Q: Which surface of the target, hydroxymethylpyrimidine kinase from Pseudomonadota, does this 63-residue minibinder cover?

Target: MKRINALTIAGTDPSGGAGIQADLKAFSALGAYGTSVITALVAQNTRGVQSVYHIEPAFVAAQLDSVLSDVRIDSAKIGMLANADIVRAVGERLRHYKLPYVVLDTVMLAKSGDPLLAPEAVGSIRRELMPLVSIITPNLPEAAALLACAPAQNEIANA

Starting binder: EWLIIFINIINKKMREREKEIREEVEEFIKENSDLSDEELWEAVKFYLVIILGKLPKEDDDDN

A model of the two together, with the target as the first chain:
Amino acid sequence: MKRINALTIAGTDPSGGAGIQADLKAFSALGAYGTSVITALVAQNTRGVQSVYHIEPAFVAAQLDSVLSDVRIDSAKIGMLANADIVRAVGERLRHYKLPYVVLDTVMLAKSGDPLLAPEAVGSIRRELMPLVSIITPNLPEAAALLACAPAQNEIANA
Amino acid sequence: EWLIIFINIINKKMREREKEIREEVEEFIKENSDLSDEELWEAVKFYLVIILGKLPKEDDDDN
């Protein structure tokens, strides 16, 4: 069986339960070689998000260049992107390196309910990123935000 | 069944493989039925990355 090289593009979680920390653990558990690009440093715990330090978009791009120019990435997962400038930087690199398979996890809120994604970034995700990805995995509130309207009610509130 | 609604395959080439992908996810869910719904949803996201990573990478064979 072929081992794959997987890339996660997301923020950190110092508690290890989410973010690139959890993604790398999950990739390893599933037998993949995990790589990461950090979009934000997040100070958080089980009670919520205390602060967020956004990585400069140019440095997010630099991380992507370092990984994608050296490691053959078979598929990627995109998580928390924080703002529209980071969304744009990620999209430009997906297009440039022609990543074949991308799963977009449209993370908008923390588990606590705190907003993680700037409202204007939702539009950037829809316009600039979604055409470049293979699969999106929104929950019901995230799907509604992407559509800018109420979710389809005949799907029993998302299931 | 409900996870299929959340798995939105928006790439046209991926839609040709939708049935295969859904079947893999359904089997993964069955094999991991001891997880909570939340844990399972998160695990499915990672499993999707693995499934996609095993797919062919060349686009010259789409003739």

A: The binder's opening loop runs along target residues Ser134 to Leu140. Its second helix covers a largely nonpolar patch including target Phe27, Tyr101, Val103 and Ile135, beside the charged Asp23, Lys77 and Asp105. All structures and binding changes here are computed predictions, not observations.

Q: Binder Phe6 rests on target Pro138, Asn139 and Leu140, Lys45 forms a salt bridge with target Asp105, and Gly53 grazes target Ser75. Does F6L+K45R+G53M outperform the template, meaning the best design so far?

A: No, it is predicted to underperform. This candidate has no reliable pose, so contacts cannot explain why.

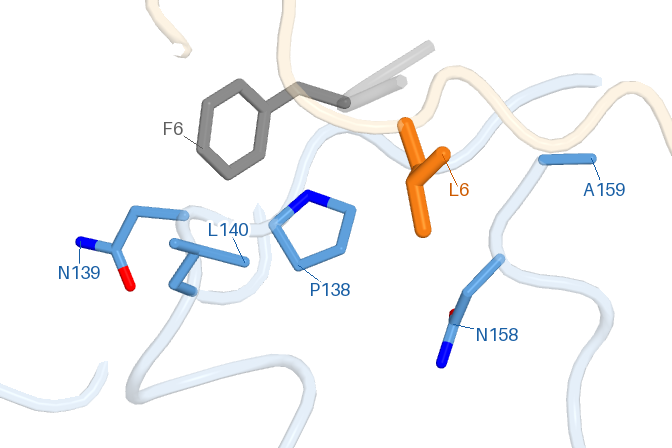
F6L near target Pro138, Asn139 and Leu140, with the old side chain gray, the new one orange and target residues blue. Here and below, any dashes link polar atoms that lie close in one sampled model; the text goes by what most predictions agree on, which may be fewer bonds.

Q: Binder Trp41 touches target Thr137, and Pro56's backbone hydrogen-bonds to target Tyr101. Would W41Y+P56M compromise the hold?

A: Unlikely; the predicted hold stays about the same, and the template stands. Tyr41 only brushes target Asn139, while Met56 lies against target Asp74, Pro100 and Tyr101, so losses and gains may cancel.

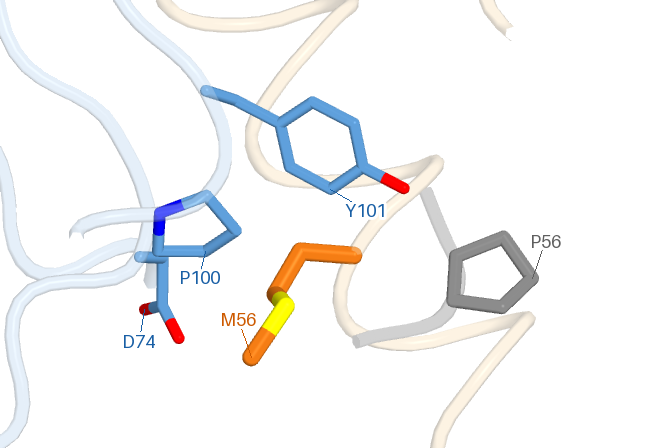
P56M beside target Asp74, Pro100 and Tyr101.

Q: Binder Val49 nestles among target Phe27, Ser75, Ala76, Lys77 and Val103, Pro56 bonds to target Tyr101, and Ile5 has no steady partner. True or false: I5V+V49Y+P56K strengthens binding.

A: False; predicted binding gets far weaker, with no dependable pose. Tyrosine may be too large for valine's niche, though no substitution is isolated.

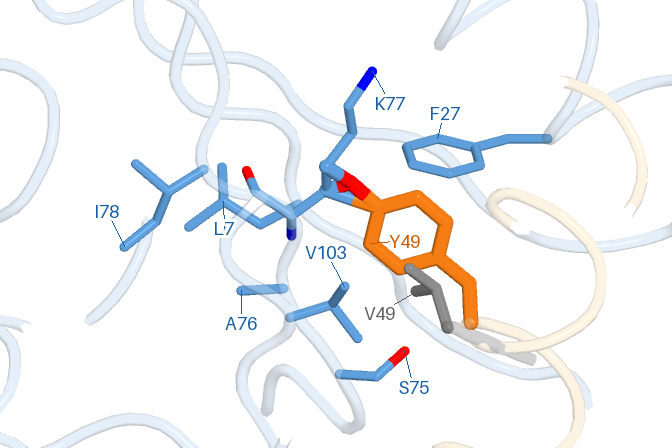
V49Y among target Phe27, Ser75, Lys77 and Val103.

Q: Suppose I5V+V49I+L52S goes in, changing Ile5 and Val49 again, plus Leu52, which sits on target Tyr101 and Ile135. What happens?

A: Predicted binding decreases. The pose is uncertain, but serine would plausibly give up leucine's nonpolar packing.

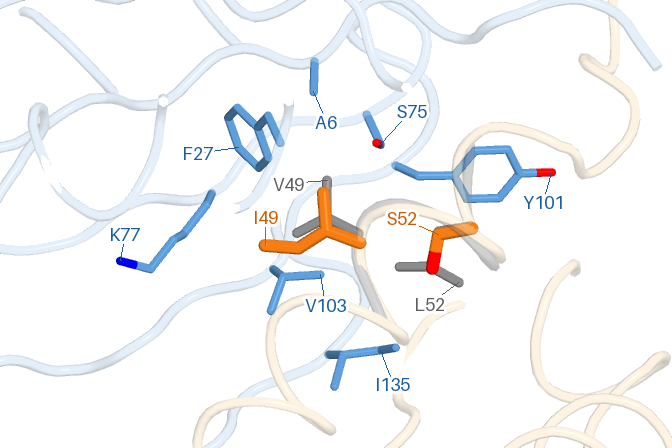
V49I+L52S near target Phe27, Tyr101, Val103 and Ile135.

Q: Binder Leu48 and Leu52 both touch target Ile135. Is it correct that L48K+L52F outperforms the template?

A: No, it is predicted to underperform badly. No trustworthy pose emerges; a charge and a bulkier ring may both suit this nonpolar patch poorly.

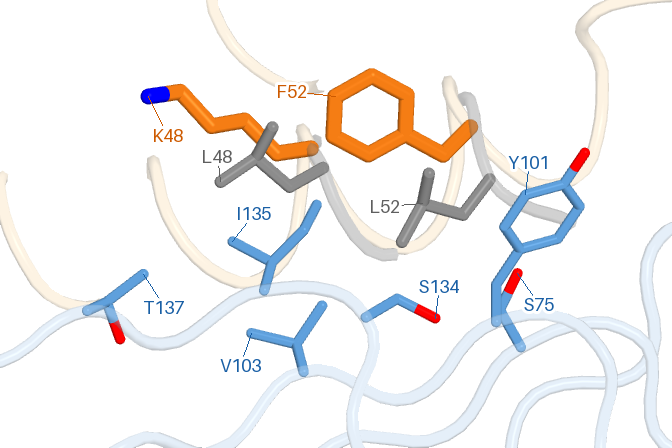
L48K+L52F near target Tyr101, Val103 and Ile135.

Q: Binder Phe46 contacts target Asp23, Ala26, Phe27 and Lys77, while Ile5 lacks a steady contact. Would I5F+F46D compromise the hold?

A: Unlikely; the modelled hold tightens, and this becomes the template. Asp46 forms a salt bridge with target Lys77, which may outweigh its closeness to target Asp23, and Tyr47 now meets target Leu30. Phe5 finds no steady partner, though its contribution cannot be excluded.

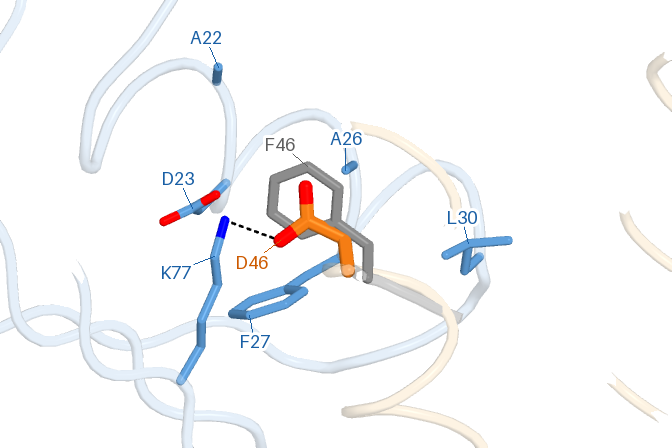
F46D beside target Asp23, Ala26, Phe27 and Lys77.

Q: Binder Asn8 pairs backbones with target Ile136, and Met14 touches target Tyr101. True or false: N8I+M14L strengthens binding.

A: True, predicted binding improves greatly, and both substitutions carry forward. Ile8 keeps the pairing and adds target Pro138, while Leu14 adds target Ser134 and Ile135. Binder Ile4 and Phe6 gain backbone hydrogen bonds to target Leu140 and Pro138, respectively. The added nonpolar packing may settle the loop along this edge.

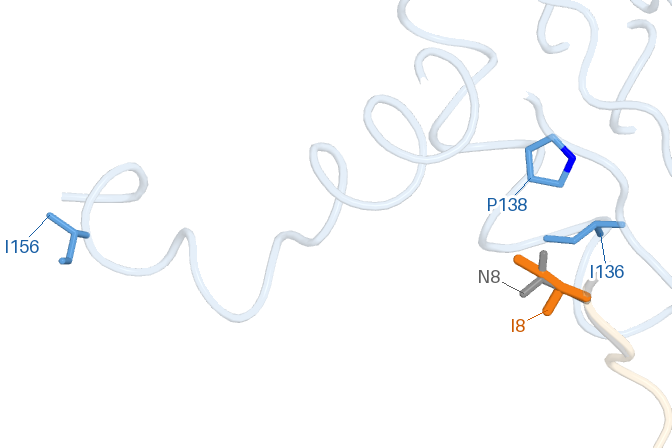
N8I beside target Ile136, Pro138 and Ile156.

Q: Binder Ile7 skims target Ile135 and Ile136, and Lys45 pairs with target Asp105. What happens with I7E+K45E?

A: Predicted binding falls sharply. Glu45 bridges to target Lys77 but faces the like charge of target Asp105. Glu7 takes over the backbone bond to target Pro138, and Ile4 loses target Leu140. Repulsion, loop slippage or both could be responsible.

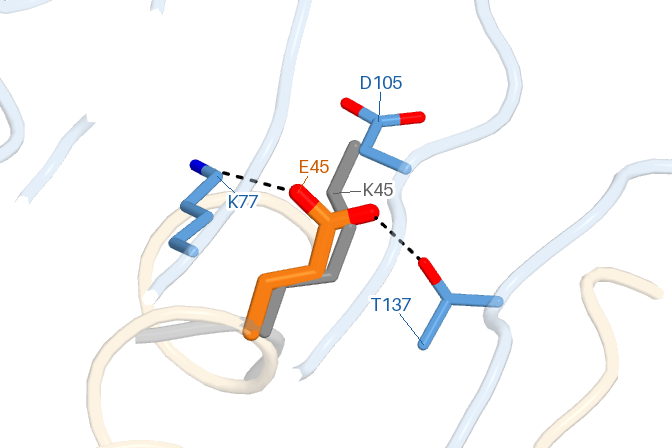
K45E beside target Lys77, Asp105 and Thr137.

Q: Binder Phe6 covers target Pro138 to Leu140 and Ala143, Lys57 bridges to target Asp74, and Asp59 has no steady contact. Does F6R+K57Q+D59E outperform the template?

A: No, it is predicted to underperform. Gln57 hydrogen-bonds to target Asp74, but Arg6 and Glu59 find no lasting partners. Binder Ile4 and Ile8 lose their backbone pairing, so a shifted loop may contribute, as may the lost salt bridge.

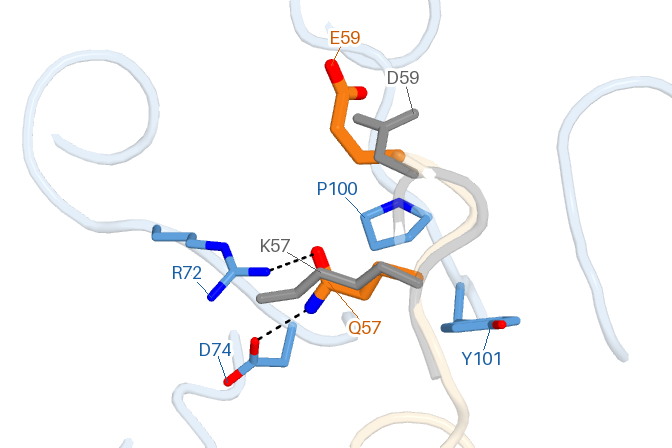
K57Q+D59E near target Arg72, Asp74, Pro100 and Tyr101.

Q: Binder Pro56 bonds to target Tyr101 and Lys57 to target Asp74, while Asp60 has no regular partner. Would P56L+K57Q+D60E compromise the hold?

A: Unlikely; the hold is expected to tighten, making this the template. Leu56 rests on target Asp74, Pro100 and Tyr101. Gln57 hydrogen-bonds to target Asp74 and the backbone of target Lys2 and Arg3, and Glu60 bridges to target Arg72. Together they may secure the helix's end, although K57Q also appears in the previous, weaker candidate.

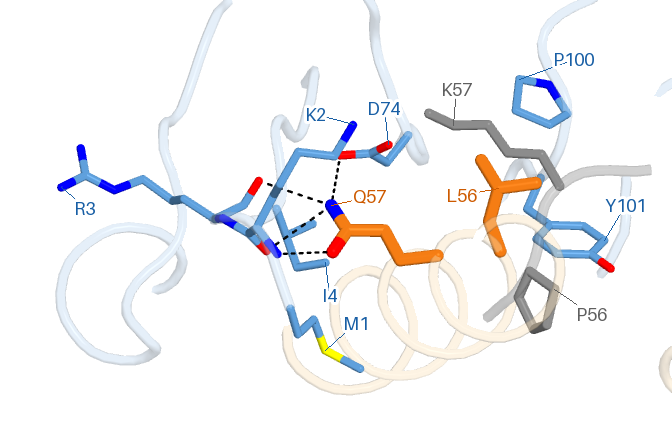
P56L+K57Q near target Lys2, Arg3, Asp74 and Tyr101, with the old binder laid onto the new pose.

Q: Binder Ile10 and Asn11 pair backbones with target Ser134, and Leu52 touches target Tyr101 and Ile135. True or false: I10N+N11V+L52F strengthens binding.

A: False; computed binding gets much weaker. Asn10 bonds instead to the backbone of target Met130, Pro131 and Val133, Val11 merely touches target Ser134, and Phe6 loses target Pro138. Phe52 keeps leucine's partners and adds target Val103, so the displaced loop is the more visible suspect.

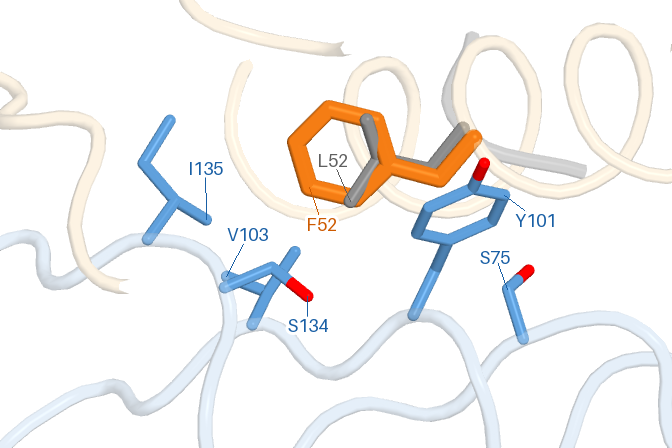
L52F beside target Tyr101, Val103 and Ile135.

Q: Binder Trp2 has no steady contact, Glu42 lies near the like-charged target Asp105, and Leu52 retains its packing. What happens with W2M+E42A+L52N?

A: Predicted binding drops steeply. Met2 and Ala42 make no lasting contacts, and Asn52 hydrogen-bonds to target Ser75. Losing leucine's packing on target Tyr101 and Ile135 probably outweighs any relief from repulsion.

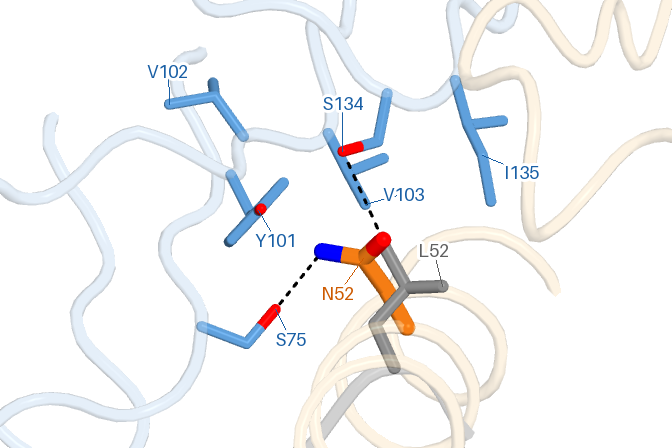
L52N near target Ser75, Tyr101 and Ile135.

Q: Binder Lys54 leans on target Met1 and Ile4, Asp59 grazes target Tyr101, and Asp62 has no steady partner. Does K54M+D59E+D62N outperform the template?

A: Yes, it is predicted to, and it becomes the template. Met54 keeps target Ile4, Asn62 stays unengaged, and Glu59 both touches and hydrogen-bonds to target Tyr101. Glutamate's longer reach may help, but the three effects cannot be separated.

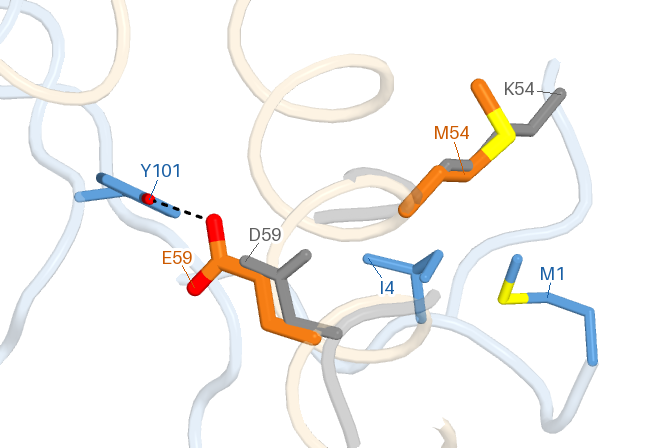
K54M+D59E near target Met1, Ile4 and Tyr101.

Q: Binder Trp2 remains unengaged, while Phe6 still covers target Pro138 to Leu140 and Ala143. Would W2Y+F6R compromise the hold?

A: Unlikely; the predicted hold is about the same, and the template stays. Tyr2 finds no steady partner, Arg6 keeps only target Asn139, and Ile4 loses target Leu140. Although Ile10 gains target Met130, the contacts do not readily explain this tolerance.

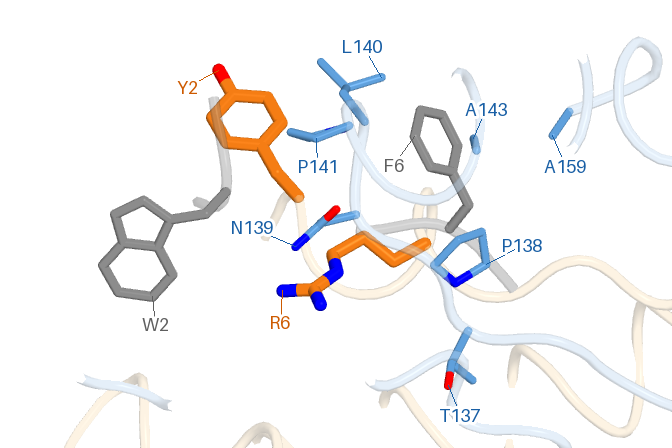
W2Y+F6R near target Pro138, Asn139, Leu140 and Ala143.

Q: Binder Glu1 brushes target Pro141, Asn11 pairs with target Ser134, and Glu26 has no steady contact. True or false: E1N+N11S+E26D strengthens binding.

A: False; predicted binding is essentially unchanged, so none carries forward. Asn1 and Asp26 are unengaged, and the loop trades some contacts for others. Ser11 preserves the pairing, probably because it runs through the backbone.

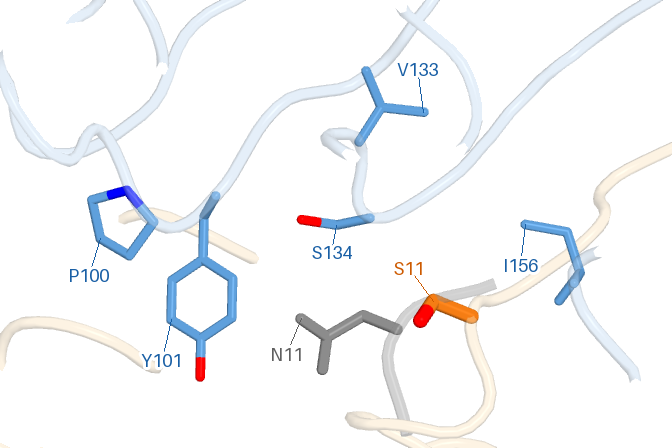
N11S near target Val133 and Ser134.

Q: Binder Ile8 and Ile10 both lie against target Ile136, and Lys45 bridges to target Asp105. What happens with I8M+I10A+K45Q?

A: Modelled binding decreases. Met8 loses its backbone pairing, Ala10 holds only target Ser134, and Gln45 trades the salt bridge for hydrogen bonds to target Lys77 and Thr137. Looser packing and the missing charge may both matter.

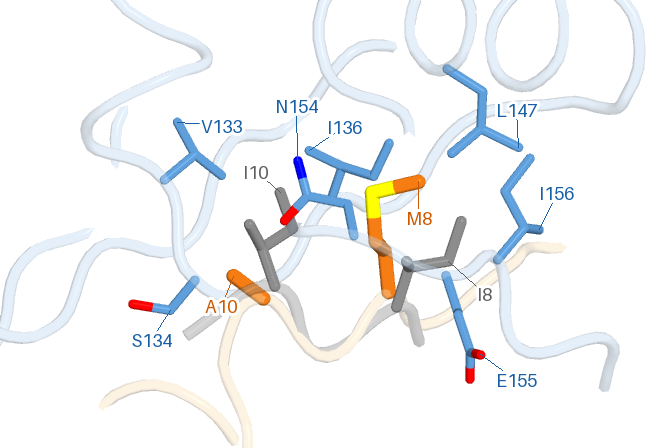
I8M+I10A near target Ser134, Ile136 and Ile156.

Q: Binder Ile8 touches target Ile136, Pro138 and Ile156, Val49 fills its niche by target Val103, and Trp2 is unengaged. Does W2N+I8Y+V49N outperform the template?

A: No, it is predicted to underperform. Asn2 grazes target Asn139, Tyr8 keeps only target Ile136, and Asn49 bonds to target Ser75 and Ala76 but loses target Val103. New hydrogen bonds apparently fail to repay the lost nonpolar packing.

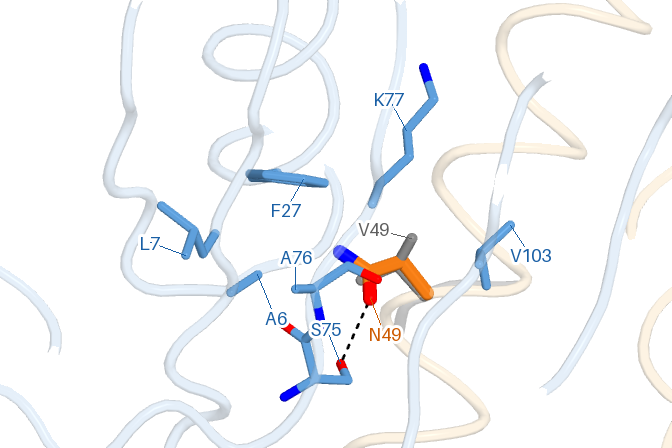
V49N among target Phe27, Ser75, Ala76 and Val103.

Q: Which design comes out best overall?

A: The one combining I5F+F46D, N8I+M14L, P56L+K57Q+D60E and K54M+D59E+D62N. It is predicted to bind far better than the start, with a confidently modelled interface, although its Glu60 now lies near target Asp74 without the bridge to target Arg72.

Final binder: EWLIFFIIIINKKLREREKEIREEVEEFIKENSDLSDEELWEAVKDYLVIILGMLLQEEEDNN

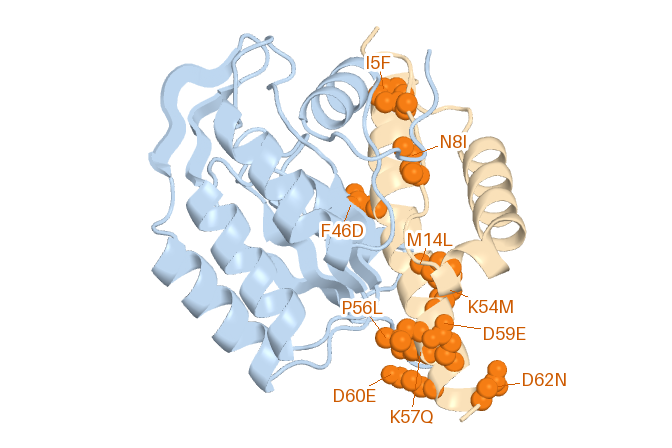
The final complex, with the target pale blue, the binder pale orange and side chains that differ from the start as orange spheres.

Q: What does this target want from a binder?

A: The predictions favor a loop that pairs backbones with target Ser134, Ile136, Pro138 and Leu140, supported by nonpolar binder Ile8 and Ile10. On the second helix, they favor aliphatic Leu48, Val49 and Leu52, with Lys45 facing target Asp105 and Asp46 facing target Lys77. Near its end, they favor nonpolar Met54 and Leu56 alongside hydrogen-bonding Gln57 and Glu59.

Since substitutions come in groups, these preferences are inferences. The predictions argue against polar or aromatic replacements at binder positions 49 and 52, an acid at 45, and giving up isoleucine at 8 or 10.